Fitting a nanobody to a strand and helix of glutaredoxin

A surface that mixes oily side chains, charges and exposed backbone asks several things of a binder at once. Nonpolar groups need covering, while polar groups that lose their water need new partners. This site on glutaredoxin from Anaerococcus spreads that problem across a beta strand, nearby helices and the start of the chain.

The target sequence is: MKDKILFVSDLCPDCAGILQKIKEGSEKYNEYDVVNITSSMPSLKLFLKYRDTLPGYEEVRKTHRAGVPSVVIGESDVEFL

The starting nanobody is: EVQLVESGGGLVQPGGSLTLSCAASGFTYIPPMVAWYRQAPGKKRELVAGILGDVGIYYMDSVKGRFTISRDNAKNSVYLQMNSLRAEDTAVYYCATSKDGPFFSMFSEEDDLLWGQGTLVTVSS

Backbone model:
């Protein structure tokens, strides 16, 4: 897997612009493995592994937000888009 | 030149075991999703098991508890451990990944997947 995993959802309005740019072939997203968390249970489980444990998701957990779009870097760091 | 190469197929008696391997070459890293499909004579290919990352695992109902999928990122390989084999497990087994792009899903249409060449598993007395 790539060092950076971009988690999105096709049900999340904040992901729509990203999903459209990826569909159009934008090279901006070539550094990511992209996972749609609402496409399958395996995809959701991979996201929840990080979302439930990483410090960068603490505010997401407290506020009951899903936490997408977001990037996990090196299995430890989180960036929000 | 990206390729998936299956190995480990063979003839085995009912109740026996085999380990299938899927080696990825031409990738700088193993694909985040690898799925095993199988095709028995006269039947459509069916999804058997898949792995996304290290925790996103799927098994079809008939293989649950008998088959185990795993990955070894250092060897750029995915394995399917098949135990308690039955005659109905006889098929050509294929590994697959997403063909073109950043999205990885084991439930994709066949035309959206990159396929290996297949390895034959025969379970017979």
């Amino acid at each position: 897997m790539k060092d950076k995993i971009l988690f999105v959802s096709d049900l999340c309005p904040d992901c729509a612009g990203i999903l459209q740019k990826i569909k159009e072939g934008s090279e901006k997203y070539n550094e990511y493995d992209v996972v749609n968390i609402t496409s399958s249970m395996p995809s959701l489980k991979l996201f929840l592994k990080y979302r439930d444990t990483l410090p960068g998701y603490e505010e997401v957990r407290k506020t009951h937000r899903a936490g997408v779009p977001s990037v996990v870097i090196g299995e430890s760091d989180v960036e929000f888009l | 030149e990206v390729q998936l190469v299956e190995s480990g197929g063979g003839l085995v008696q009912p109740g026996g075991s085999l380990t299938l391997s899927c080696a990825a070459s031409g990738f700088t890293y193993i694909p985040p999703m690898v799925a095993w499909y199988r095709q028995a004579p006269g039947k459509k290919r069916e999804l058997v098991a898949g792995i996304l990352g290290d925790v996103g695992i799927y098994y079809m109902d008939s293989v649950k508890g008998r088959f185990t999928i795993s990955r070894d990122n250092a060897k750029n390989s995915v394995y399917l451990q098949m135990n308690s084999l039955r005659a109905e497990d006889t098929a050509v087994y294929y590994c697959a990944t997403s063909k073109d792009g950043p999205f990885f899903s084991m439930f994709s249409e066949e035309d959206d997947l990159l396929w290996g060449q297949g390895t034959l598993v025969t379970v017979s007395s």

All structures and effects on binding described here come from computation, not from experiment.

In the starting model, the nanobody's first binding loop, CDR1, meets target M1, K2 and D33. CDR2 lies against the target helix bearing S43, L46 and K49, and CDR3 reaches the strand around target V34. Each round alters the current lead, the best design so far, and its changes are kept only if the variant scores above it.

Round 1 makes F103I in CDR3, where the phenylalanine rests against target L19, I22, V34 and N36. The variant scores far above the start and becomes the current lead. Isoleucine keeps only target I22 and V34, but binder R71 now reaches target M1, binder F107 gains target P42, and binder L52 trades target L46 for V35. The smaller side chain may let the whole nanobody settle more comfortably.

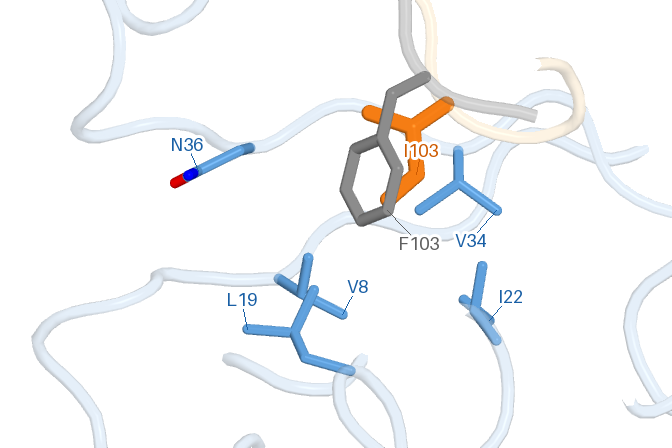
F103I, with the old side chain gray, the new one orange, and target residues including L19, I22 and V34 blue. Each close-up shows one of several predicted models, with close polar atoms joined by dashes; only those that persist from model to model count as bonds in the text.

Round 2 combines G53D and G56N in CDR2. The first glycine grazes target M1 and L46, and the second grazes target P42. The pair is predicted to be very damaging, and no reliable bound arrangement emerges. Either position may lack room for a side chain, but their effects cannot be separated.

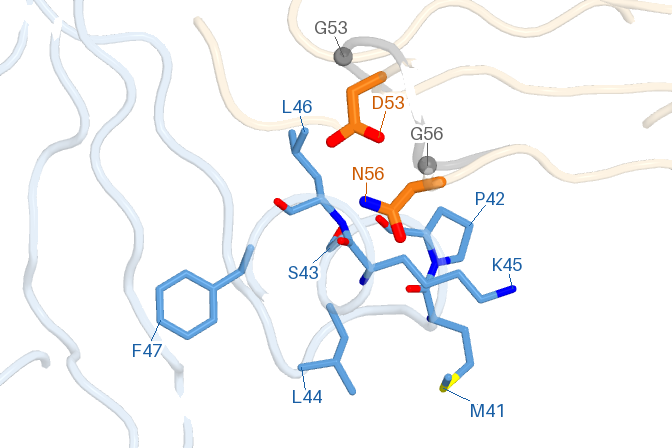
G53D and G56N laid onto the earlier pose, near target P42, S43 and L46.

Round 3 tries G56P with P102Y. Binder G56 lies just within reach of target P42, while binder P102 presses on target I22 and V34 and shares a backbone hydrogen bond with the latter. This variant scores far below the current lead and cannot be placed with confidence. Proline restricts the backbone, so adding one and removing another could reshape both loops.

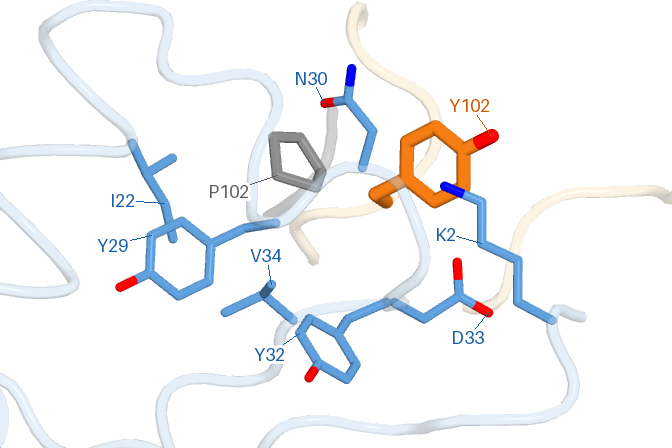
P102Y superimposed on the earlier pose, among target I22, Y32 and V34.

In round 4, L52Y replaces a CDR2 leucine that touches target V35 and S43. The change is predicted to impair binding severely. With the docking now uncertain, one plausible reading is that a rigid tyrosine ring is too large for the space between the target's strand and helix.

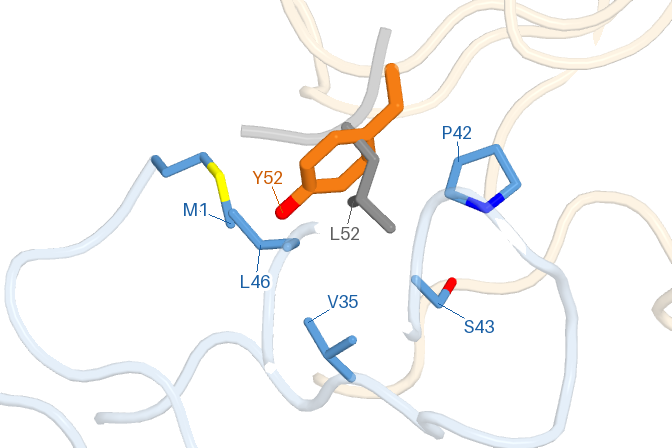
L52Y beside target V35, P42, S43 and L46.

Round 5 exchanges two prolines through P31Y and P102L. Binder P31 only brushes target M1, whereas binder P102 sits on target I22 and V34. Together the changes are predicted to be highly damaging, and the model finds no convincing complex. Lost stiffness in either loop could be responsible.

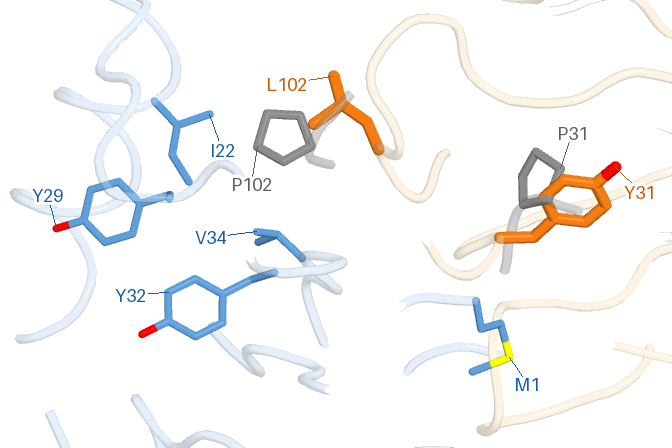
P31Y and P102L laid onto the earlier pose, with target M1, I22 and V34.

Round 6 makes P32L at a CDR1 proline that contacts target M1 and D33. It is predicted to improve binding and joins F103I in the current lead. Leucine holds both contacts and adds I5 on a target strand, while binder L52 shifts from target V35 back to L46. The longer side chain probably covers nonpolar surface that proline could not reach.

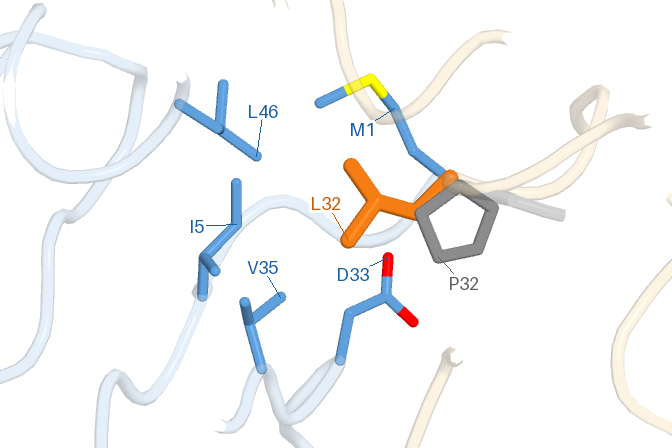
P32L with target M1, I5, D33, V35 and L46.

Round 7 makes the same substitution next door, P31L, where the proline has only a glancing contact with target M1. The result scores far below the current lead. Leucine engages that methionine no more closely, and binder F107 loses target P42. This proline likely matters for loop shape, and removing it brings no new packing in return.

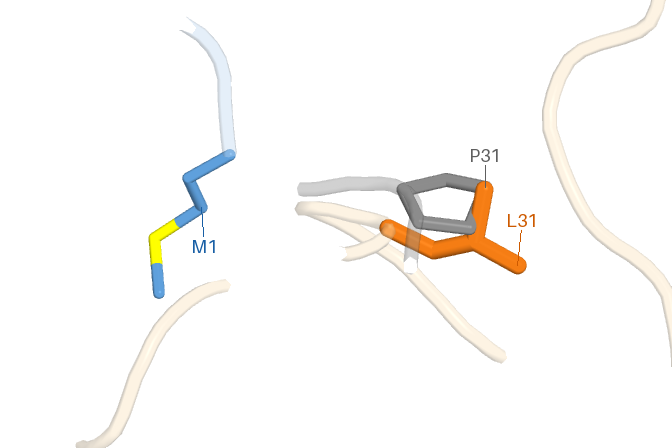
P31L next to target M1.

Round 8 pairs Y29E with P102Y. Binder Y29 lies against target M1 and K2, and binder P102 against target I22 and V34. Binding is predicted to be greatly impaired, with no dependable structure to inspect. Losing the aromatic ring in CDR1, the proline in CDR3, or both might explain it.

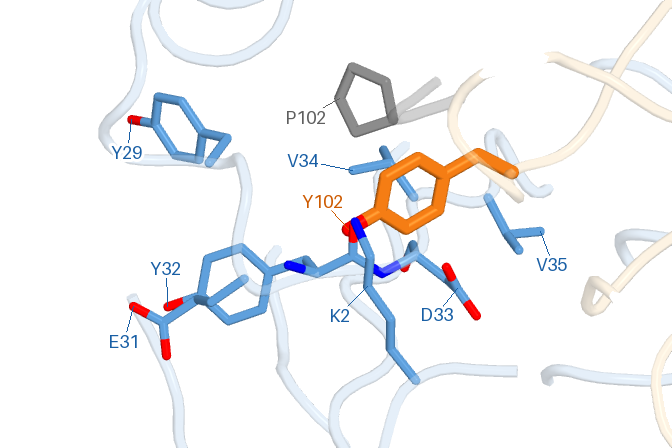
P102Y overlaid on the earlier pose, near target Y32, D33 and V34.

Round 9 introduces I30L and S98D. Binder I30 forms a backbone hydrogen bond with target M1, and binder S98 in CDR3 has no lasting contact with the target. The pair is predicted to be advantageous, so both enter the current lead. Leucine retains the bond, aspartate still makes no steady contact, and binder L52 and F107 let go of target L46 and P42, respectively. These contacts do not explain the gain, and neither change can take the credit alone.

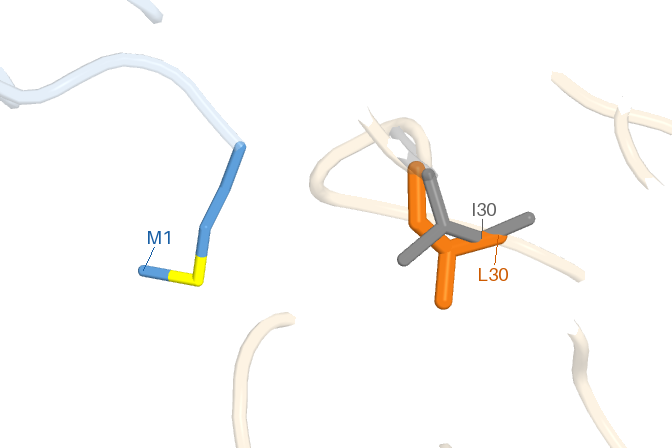
I30L alongside target M1.

In round 10, M106V shortens a CDR3 methionine that leans on target P42. The variant scores far below the current lead. Valine merely skims target S39, S40 and S43. The backbone bond to target V34 passes from binder P102 to I103, which loses its packing on target I22 and V34, while binder F104 meets target L19. Without methionine's reach, the loop seems to slip along the strand.

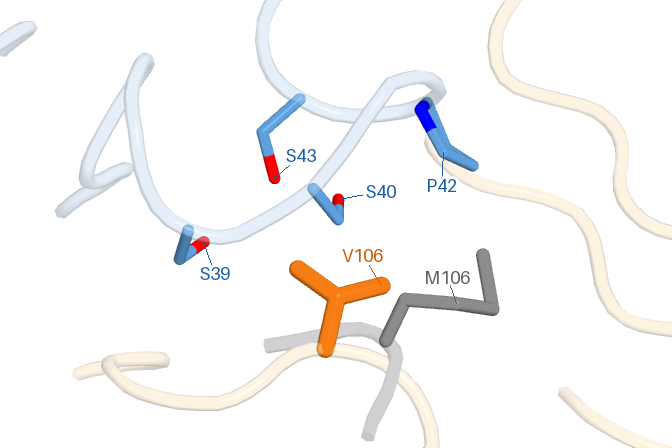
M106V near target S39, S40, P42 and S43.

Round 11 brings V55R and I103V. Binder V55 touches target L46 and K49, and binder I103 touches target I22 and V34. The combination is predicted to be strongly damaging. Arginine retains only target K49, a like charge, and the new valine only target V34. Each gives up a hydrophobic partner, so either could contribute.

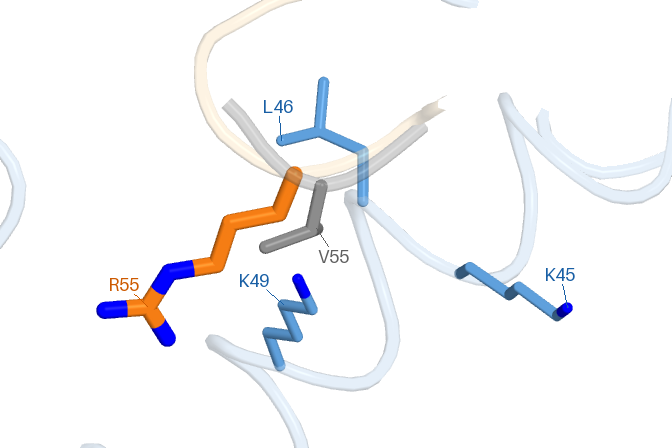
V55R facing target K45, L46 and K49.

Round 12 tests P102I alone, at the proline that rests on target I22 and bonds to the backbone of target V34. It is predicted to impair binding sharply. Isoleucine hardly reaches either residue, and the hydrogen bond disappears. Hydrophobicity is apparently not enough here, perhaps because proline's ring sets the backbone in position to pair with the strand.

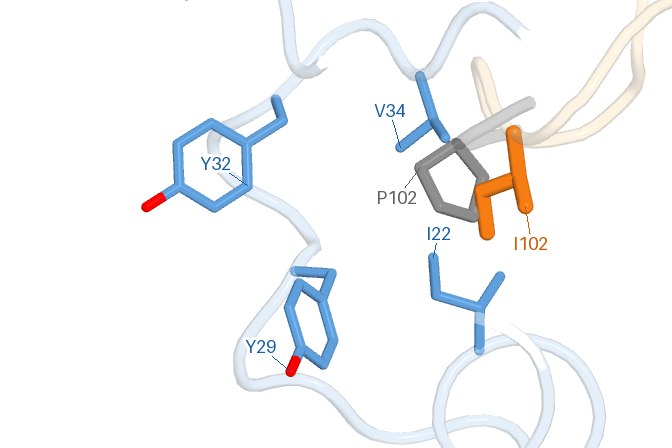
P102I with target I22, Y29, Y32 and V34.

Round 13 makes F104E. In the current lead, this phenylalanine lies over target D33 and has its own backbone hydrogen bond to target V34. The variant scores far lower and yields no trustworthy pose. Putting a negative charge beside an aspartate, while removing a broad ring, is a likely cause.

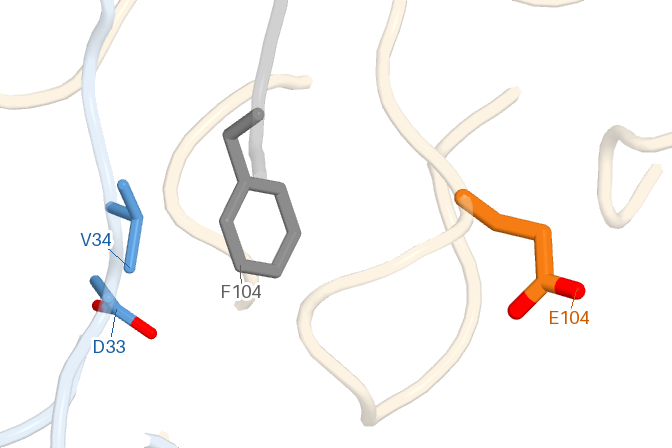
F104E laid onto the earlier pose, by target D33 and V34.

With G56A, round 14 adds a methyl group to the glycine that brushes target P42. The change is predicted to be very damaging. Alanine makes no stable contact, binder L52 leaves target S43 for P42 and L46, and binder D54 stops packing against target K49 and nears the like charge of target E75. Even this small addition appears to displace CDR2.

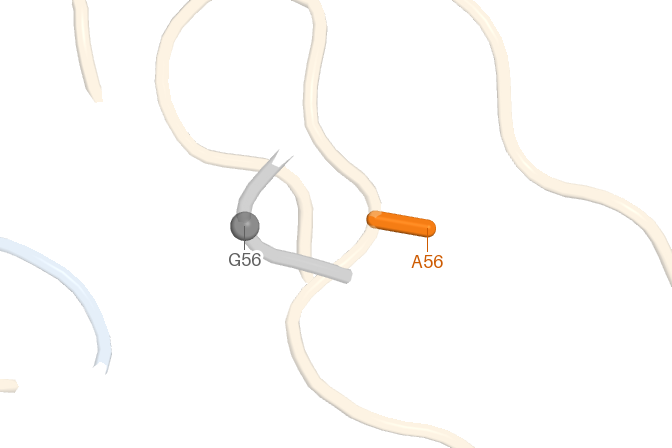
G56A with the old binder laid onto the new pose, and no target residue close enough to draw.

Round 15 tries D54G, removing the CDR2 aspartate that forms a salt bridge with target K49. This variant scores below the current lead. Glycine makes only faint contact with target L46, and the missing charge pair is the simplest explanation.

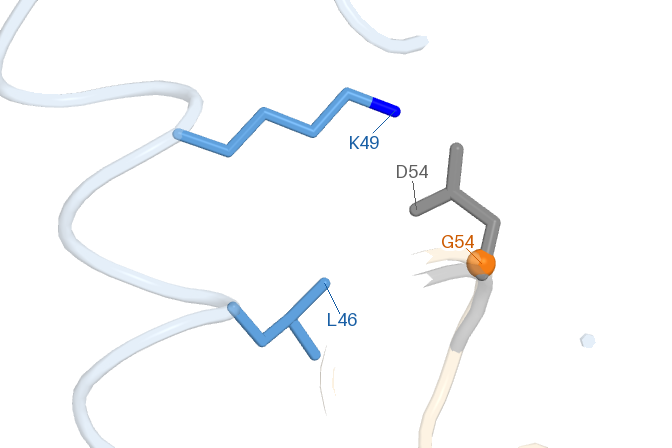
D54G near target L46 and K49.

In round 16, F107V replaces the CDR3 ring that covers S40 in a target loop. Predicted binding is badly impaired, and the nanobody's placement becomes uncertain. Valine is probably too short to supply the same surface.

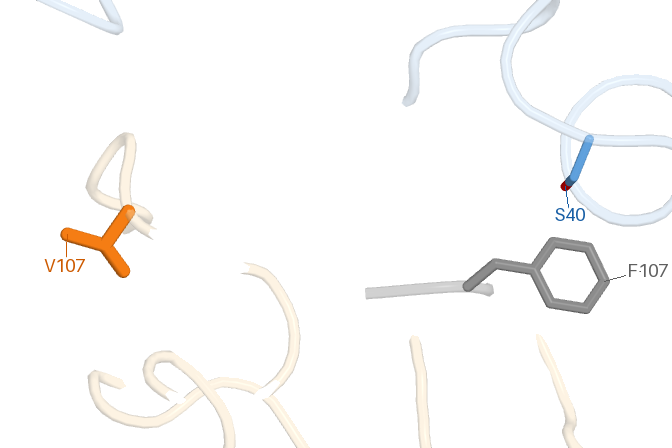
F107V superimposed on the earlier pose, beside target S40.

Round 17 makes F104W, enlarging the ring that lies on target D33. It scores far below the current lead. Tryptophan keeps that packing and the backbone bond to target V34, and even adds a hydrogen bond to target D33, but binder P102 no longer packs against target V34. The extra bulk may unseat that neighbor at a cost the new bond cannot repay.

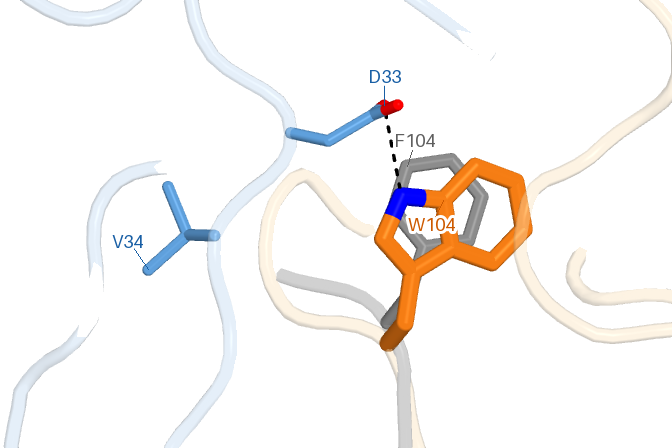
F104W with target D33 and V34.

Round 18 turns to Y58I, at a CDR2 tyrosine in marginal contact with target P42. The change is predicted to be highly damaging, leaving no well-defined complex. So slight a contact does not account for this, though the ring may support the nanobody's own loops.

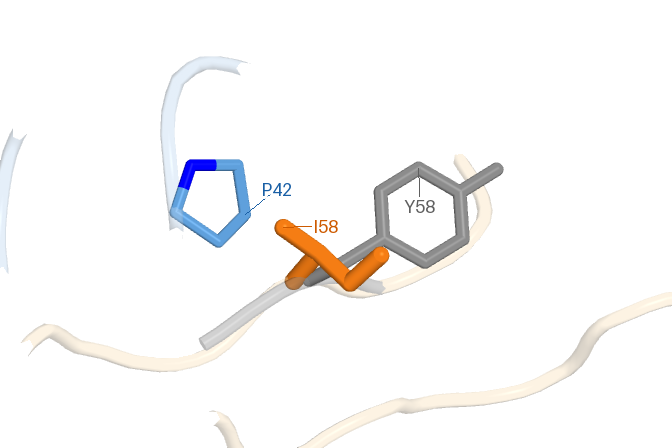
Y58I overlaid on the earlier pose, near target P42.

Round 19 applies G56L to the glycine at the edge of target P42. The variant scores far below the current lead and has no reliable pose. As with alanine, the position seems either too cramped for a side chain or dependent on a backbone turn that suits glycine.

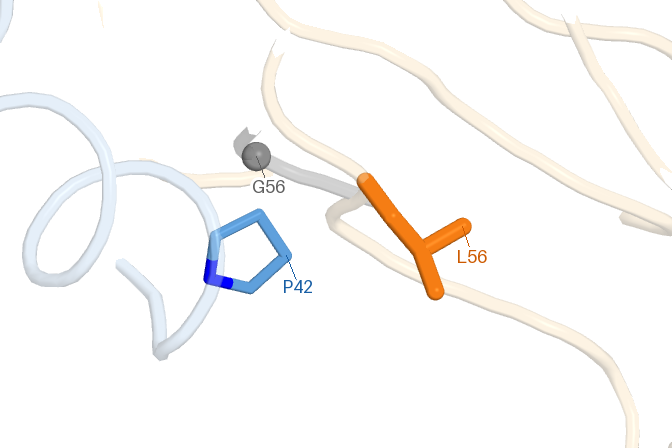
G56L laid onto the earlier pose, next to target P42.

The best design overall is the lead from round 9, carrying I30L, P32L, S98D and F103I. It scores far above the start, and its interface is modelled with confidence. Its sequence is: EVQLVESGGGLVQPGGSLTLSCAASGFTYLPLMVAWYRQAPGKKRELVAGILGDVGIYYMDSVKGRFTISRDNAKNSVYLQMNSLRAEDTAVYYCATDKDGPIFSMFSEEDDLLWGQGTLVTVSS

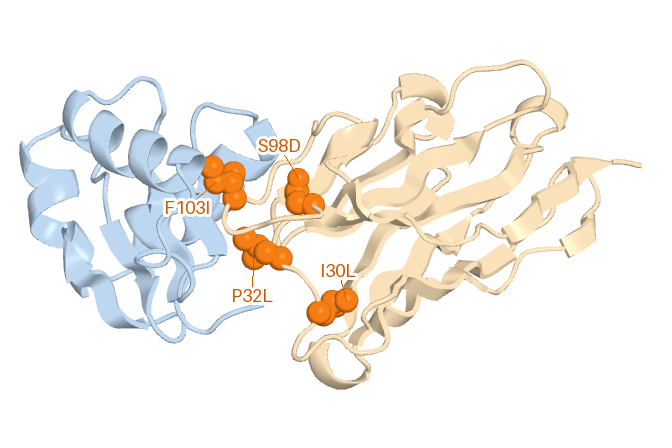
The whole final complex, with the target pale blue, the binder pale orange, and side chains that differ from the start as orange spheres.

The predictions favor a binder whose CDR3 pairs with the backbone of target V34 through P102 and F104, with isoleucine between them covering target I22 and V34. They prefer a long methionine at binder position 106 against target P42, and phenylalanine at 107 against target S40. In CDR1, the favored arrangement has Y29 on target M1 and K2, a backbone bond from position 30 to target M1, and leucine at 32 for added nonpolar contact. In CDR2, L52 and V55 offer the target helix modest aliphatic side chains, and D54 answers the charge of target K49.

The same predictions argue against replacing binder P31, G56 or Y58, although they hardly touch the target. They also disfavor extra bulk at binder positions 52 and 104, an acid facing target D33, and short side chains at binder 106 and 107. Overall, they reward well-sized nonpolar groups on loops that keep their shape and their backbone hydrogen bonds to the target.